Side-chain swaps in a minibinder against proteasome assembly chaperone 3

A phenylalanine on a loop, near a group of hydrophobic strand residues, marked the site on proteasome assembly chaperone 3 from Auxenochlorella protothecoides. All structures and outcomes here were computed predictions, and none came from an assay.

Target sequence: MGDGPESFPVRSRSLKISIQSEPADVFVSRYTDRVLVVISQLASFGTVLSTQREQVLGRGSTFKVDTLLGDRANPMPELCARQLAQSAADAGCDLPLLICLGLRPSAATLAGMRELLDAVAQHNIW

Starting 90-residue minibinder: DDDERKRIKKAFKKAKKAAKKNGNEPAQRFIKILQRTFERIYGEDDDDDDYEGEFGDPDDLKKFNKILALLLLAFAEGPSFSEAEKEVEQ

In the starting model, binder helices 2 and 4 covered target Phe45 and other nonpolar residues, including Phe27, Val48 and Leu69. Helix 5 and the loop before it met target Tyr31 through Arg34. Each round made swaps in the parent sequence, the best binder up to that point.

Round 1 combined p.Phe55Leu, p.Asp60Glu, p.Ile67Trp and p.Gly78Ala, and was far inferior by the score. No reliable pose emerged. In the parent, Phe55 and Ile67 had both rested on target Leu69, Asp60 had paired with target Arg72, and loop residue Gly78 had grazed the surface. Tryptophan may have been too bulky, but the four effects could not be separated.

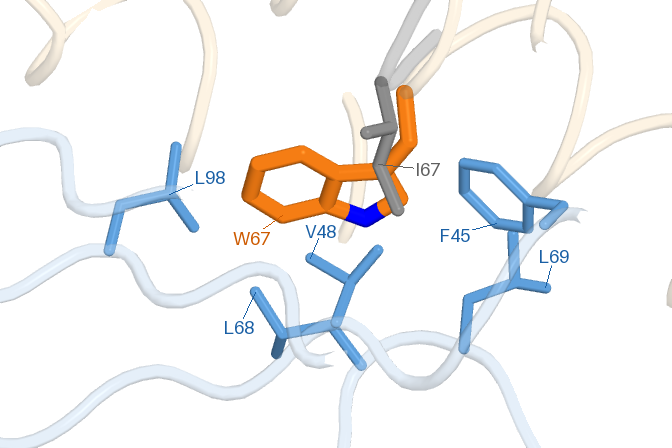
The p.Ile67Trp swap, with the old side chain gray, the new one orange, and target Phe45, Val48, Leu68, Leu69 and Leu98 blue. In every panel, a dashed line is a polar contact in that particular model; a bond that most other predictions lack is treated as absent in the text.

Round 2, p.Lys21Leu with p.Ala74Gly, proved far inferior by the score and left the binder's placement uncertain. Binder Lys21 had only brushed target Ser7, whereas Ala74 had lain against target Tyr31 and hydrogen-bonded to it through the backbone. Glycine lacks the methyl group and may also have loosened helix 4.

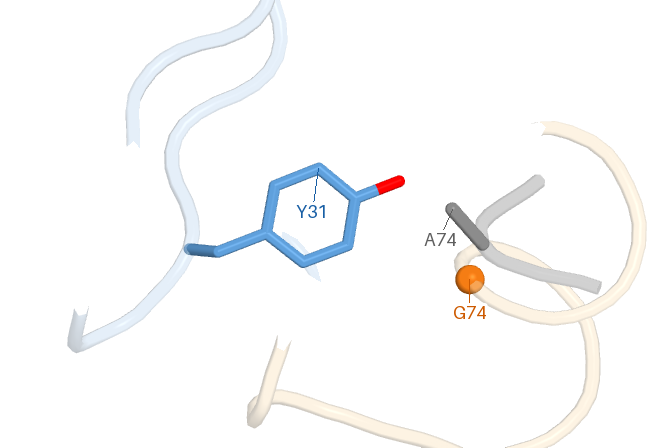
The p.Ala74Gly swap beside target Tyr31.

Round 3 made p.Phe75Val, which was superior by the score and entered the parent sequence. The helix 4 phenylalanine had contacted target Phe27 and Leu36, while valine only skimmed target Tyr31. On binder helix 2, Pro26 gained target Ser12 and Arg13 and Arg36 gained target Ala43, though Ala27 lost target Phe27 and Arg29 lost its salt bridge to target Asp25. Binder Arg29 also moved clear of the like-charged target Lys16. Removing the ring may have let helix 2 settle differently.

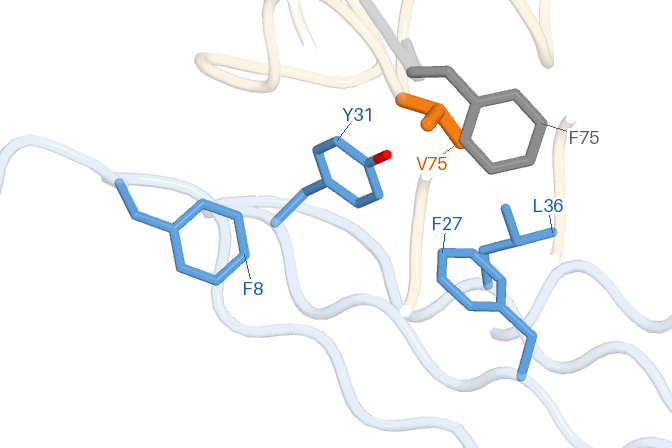
The p.Phe75Val swap with target Phe8, Phe27, Tyr31 and Leu36.

Round 4 paired p.Tyr51Leu with p.Ser82Lys and came out about level by the score, so neither was kept. Binder position 51 gave up its packing against target Leu42 and Ser44. Position 82 lost a side-chain hydrogen bond to target Asp33 but retained the backbone one. The lost contacts appeared dispensable in this parent.

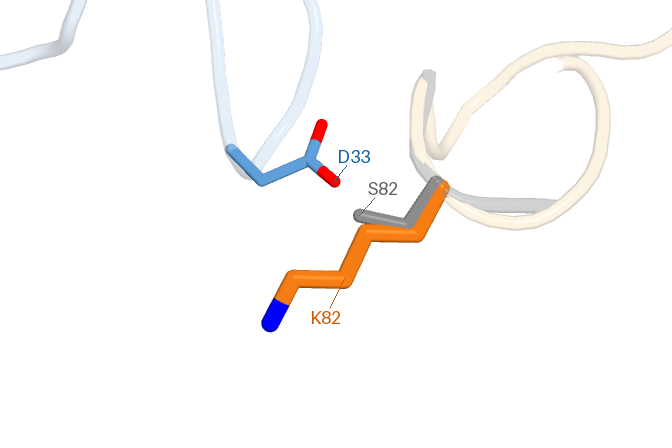
The p.Ser82Lys swap beside target Asp33.

Round 5 introduced p.Phe30Val and p.Ile67Asn. By the score it was far inferior, and it had no dependable pose. Binder Phe30 had covered target Phe27, Leu36 and Val38, and Ile67 had covered target Phe45, Val48 and Leu69. Shrinking one and making the other polar probably undermined the hydrophobic center of the interface.

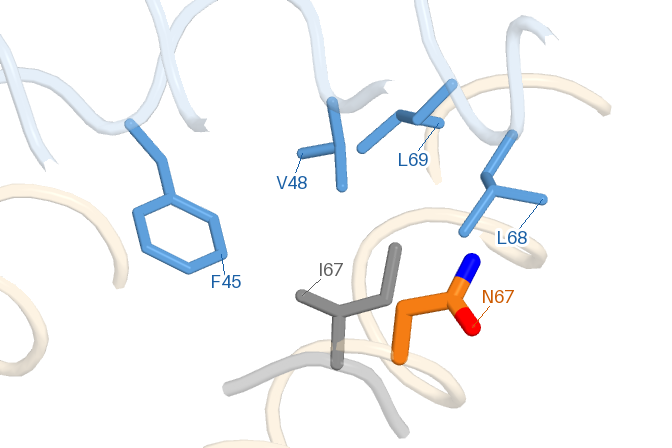
The p.Ile67Asn swap among target Phe45, Val48, Leu68 and Leu69.

Round 6 brought together p.Phe30Glu, p.Ile33Leu, p.Lys63Phe and p.Phe64Met, a set far inferior by the score. The complex could not be modelled with confidence. In the parent, Ile33 had touched target Asp25 and Ala43, Lys63 had sat near target Arg72, and Phe64 had met target Phe45 and Leu69. A carboxylate in the nonpolar seat of binder Phe30 was a likely cause, though it was not isolated.

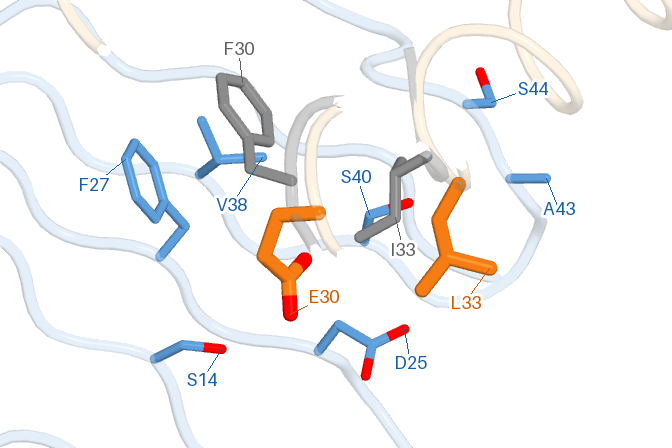
The p.Phe30Glu and p.Ile33Leu swaps laid onto the earlier pose, with target Asp25, Phe27, Val38 and Ala43.

Round 7, p.Lys63Arg, left the score essentially unchanged and was not retained. Both helix 4 side chains put a positive charge near target Arg72, so any repulsion presumably persisted.

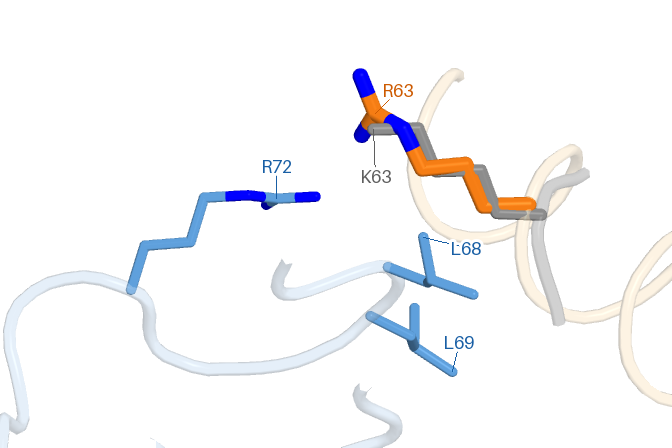
The p.Lys63Arg swap near target Leu68, Leu69 and Arg72.

Round 8 tried p.Ile67Lys alone, and the variant was far inferior by the score, with no trustworthy pose. Isoleucine had nestled against target Phe45, Val48 and Leu69, none of which could compensate for a buried charge. This single swap pointed to binder position 67 as a hydrophobic anchor.

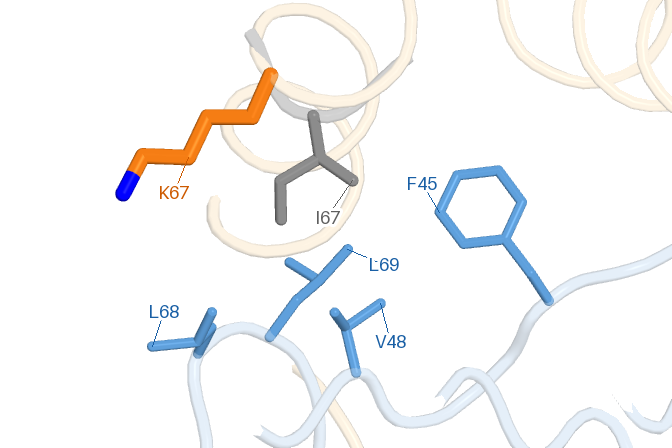
The p.Ile67Lys swap laid onto the earlier pose, with target Phe45, Val48, Leu68 and Leu69.

Round 9 joined p.Phe30Ile to p.Val75Pro and was far inferior by the score. No convincing placement was found. Isoleucine kept binder position 30 nonpolar but removed the ring that had spanned target Phe27, Leu36 and Val38. Binder Val75 had little contact to lose, yet proline could have distorted helix 4, so either swap might have been responsible.

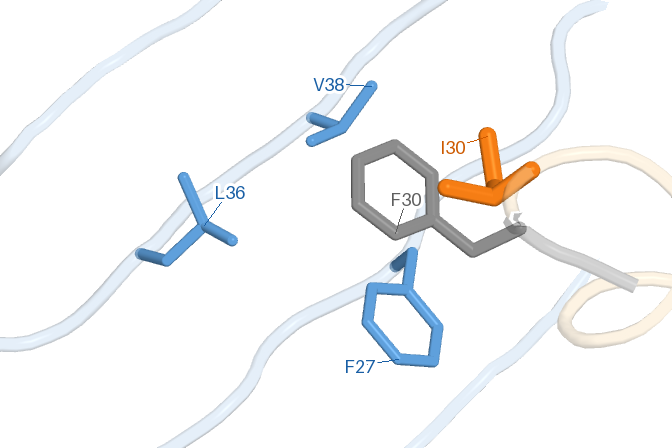
The p.Phe30Ile swap with target Phe27, Leu36 and Val38.

Round 10, p.Asp57Arg with p.Ala69Leu, was superior by the score, and both swaps were carried forward. Neither binder position, 57 in a loop or 69 in helix 4, touched the target consistently before or after. The contacts did not explain the gain.

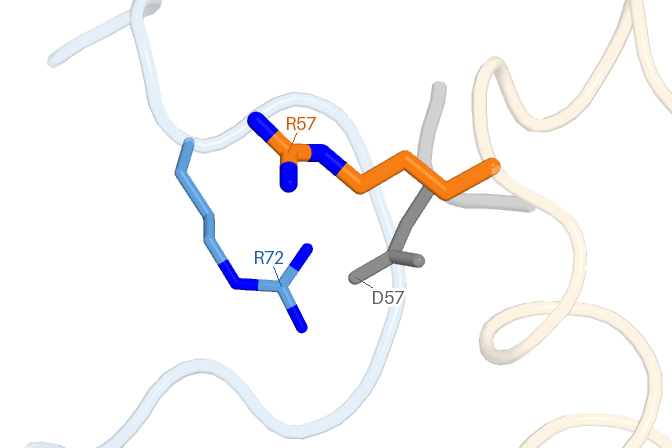
The p.Asp57Arg swap with target Arg72.

Round 11 made p.Ala27Ser, roughly a tie by the score, and the parent stood. In this parent the helix 2 alanine again lay against target Phe27. Serine made only glancing contact with it and with target Ser12, suggesting that this small contact mattered little.

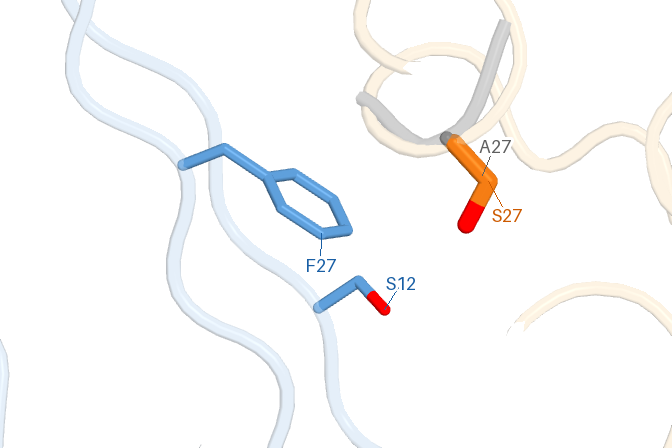
The p.Ala27Ser swap near target Ser12 and Phe27.

Round 12, p.Phe81Met, was comparable to the parent by the score and was set aside. On helix 5, methionine preserved the packing against target Tyr31, Arg34 and Leu98 and the backbone hydrogen bond to target Asp33. A flexible nonpolar chain apparently served as well as a ring.

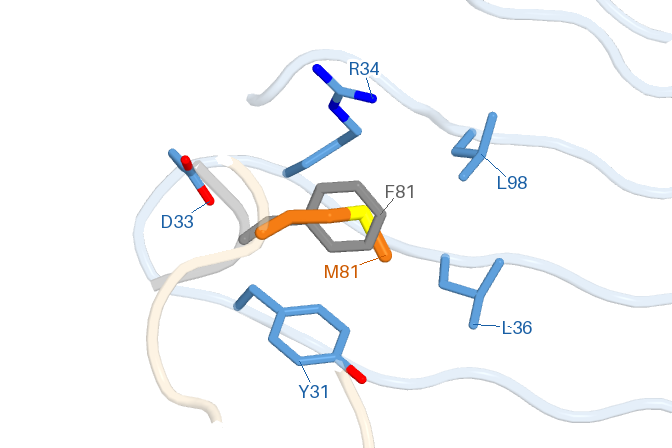
The p.Phe81Met swap among target Tyr31, Asp33, Arg34, Leu36 and Leu98.

Round 13 tested p.Leu70Tyr, which was far inferior by the score. Leucine had just reached target Leu98, and tyrosine held no lasting contact. Binder Ala74 lost its backbone hydrogen bond to target Tyr31, and Pro79 lost its packing against target Thr32. The larger ring may have displaced the end of helix 4 and the following loop.

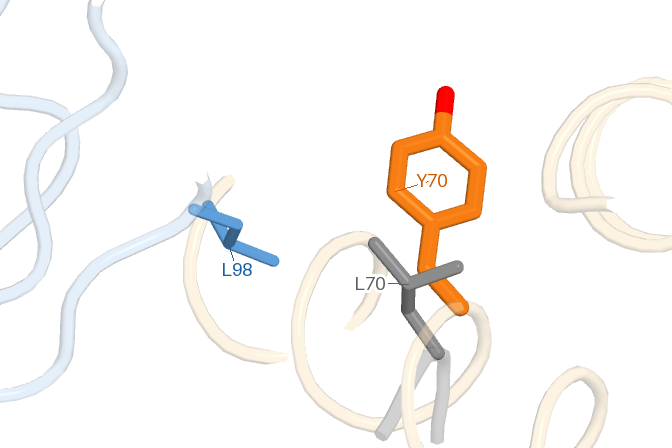
The p.Leu70Tyr swap with target Leu98.

Round 14 combined p.Ile33Leu, p.Leu34Ala, p.Thr37Asn and p.Gly56Trp. Superior by the score, it became the parent sequence. On helix 2, Leu33 added target Phe45 to its contacts, and Ala34 sat against that residue where leucine had hardly reached it. Binder Asn37 traded threonine's packing on target Phe45 for a hydrogen bond to its backbone and contact with target Ser44. In the binder loop, Trp56 reached target Leu69, which glycine had not.

Elsewhere, binder Phe30 gained target Phe45 and Arg40 bonded to the backbone of target Leu42. Packing against target Leu68 and Thr32 was lost, and binder Arg57 approached the like-charged target Arg72. A closer fit around the target's Phe45 loop plausibly outweighed these costs, although no single swap could be credited.

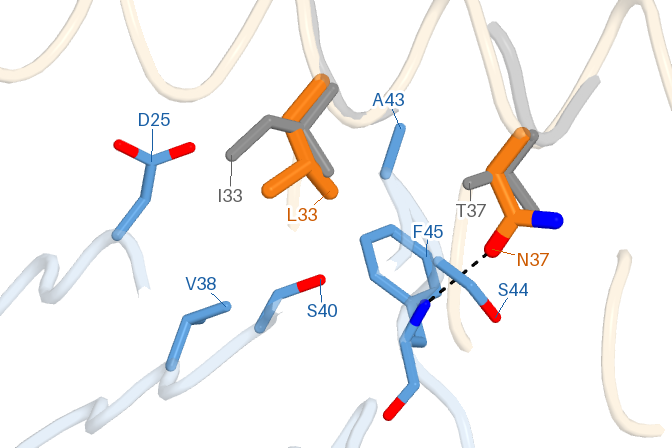
The p.Ile33Leu and p.Thr37Asn swaps with target Ala43, Ser44 and Phe45.

Round 15, p.Ile67Phe, was inferior by the score. The ring kept target Val48 and reached target Phe45, Leu98 and Cys100, but left target Leu69, while binder Ser80 lost its hydrogen bond to target Asp33. Touching more residues did not help, perhaps because the extra bulk shifted the binder.

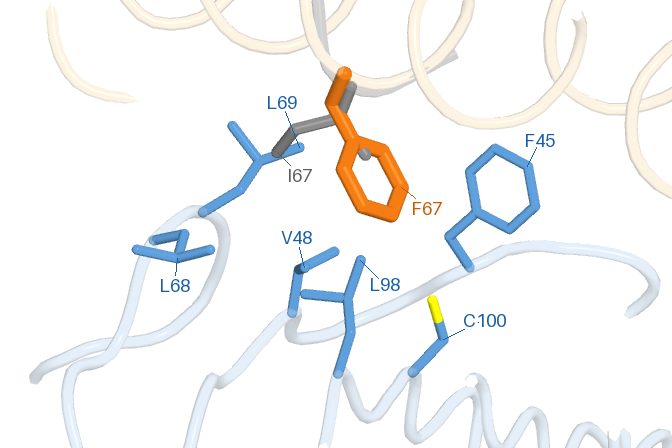
The p.Ile67Phe swap among target Phe45, Val48, Leu69, Leu98 and Cys100.

Round 16 paired p.Pro26Ile with p.Glu77Leu, giving a design inferior by the score. Binder Ile26 met the same target residues as proline, Ser12 through Ser14 and Phe27, and Leu77 dropped a faint contact with target Pro9. Binder Ile67 regained target Leu68, but Ser80 again lost its bond to target Asp33. That loss may have contributed, though the contacts gave no firm explanation.

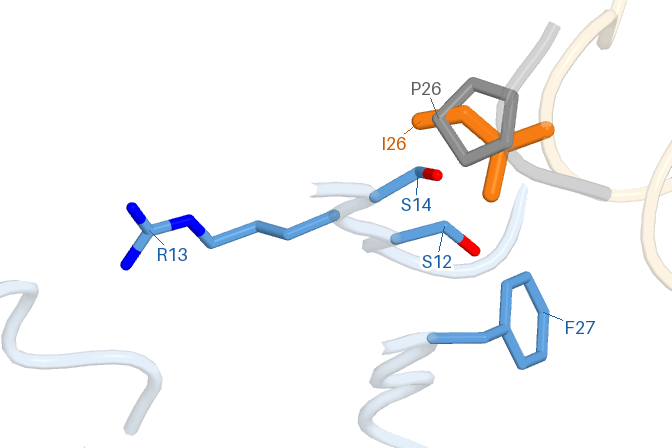
The p.Pro26Ile swap with target Ser12, Arg13, Ser14 and Phe27.

Round 17 introduced p.Glu52Phe and p.Glu54Ala, which together were superior by the score and were kept. Neither helix 3 glutamate had engaged the target steadily. Binder Phe52 now lay against target Leu42, Ser44, Gly46 and Gly102, while Ala54 stayed out of contact. Binder Asn37 and Asp50 gained hydrogen bonds to target Ser44, and Tyr51 gained packing against target Leu42. Glycines leave room for a ring to approach the backbone, which offered a plausible explanation, although the two swaps were not tested separately.

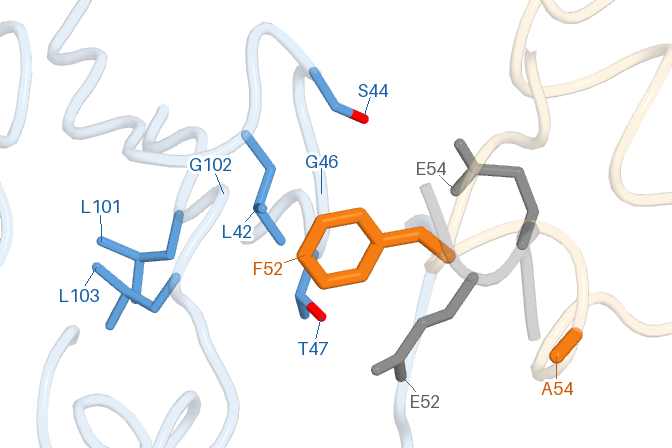
The p.Glu52Phe and p.Glu54Ala swaps, with the old binder laid onto the new pose, beside target Leu42, Ser44, Gly46 and Gly102.

That design was the best overall, far superior to the start by the score, with a confidently predicted interface. It carried p.Ile33Leu, p.Leu34Ala, p.Thr37Asn, p.Glu52Phe, p.Glu54Ala, p.Gly56Trp, p.Asp57Arg, p.Ala69Leu and p.Phe75Val.

Final sequence: DDDERKRIKKAFKKAKKAAKKNGNEPAQRFIKLAQRNFERIYGEDDDDDDYFGAFWRPDDLKKFNKILLLLLLAVAEGPSFSEAEKEVEQ

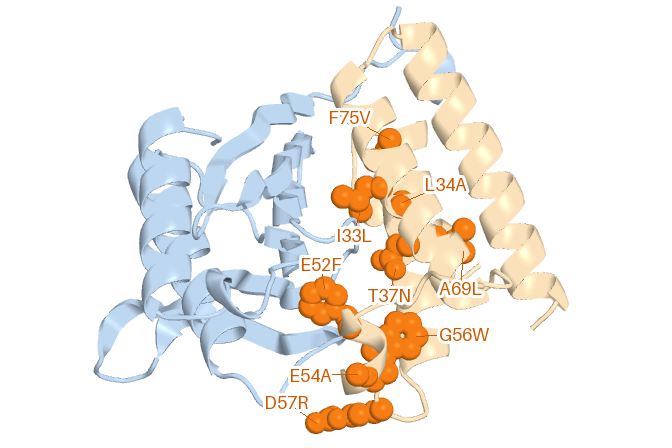
The whole final complex, with the target pale blue, the binder pale orange, and side chains that differ from the start as orange spheres.

The predictions favored surrounding target Phe45 with nonpolar side chains, here binder Phe30, Leu33, Ala34, Phe64, Leu68 and Leu71, and placing a medium-sized aliphatic residue, Ile67, against target Val48 and Leu69. The favored combinations added aromatic rings at binder positions 52 and 56 and hydrogen bonds from Asn37, Arg40 and Asp50 to the target's Leu42 to Phe45 loop. Along target Tyr31 to Arg34, they preserved backbone hydrogen bonds, the bond from binder Ser80 and a sizeable nonpolar residue at 81, with valine preferred to phenylalanine at 75.

The predictions disfavored charge or extra bulk at binder position 67 and tyrosine at 70. On the weaker evidence of combined swaps, they also argued against a neutral polar residue at 67, replacing Phe30, and putting glycine at 74 or proline at 75.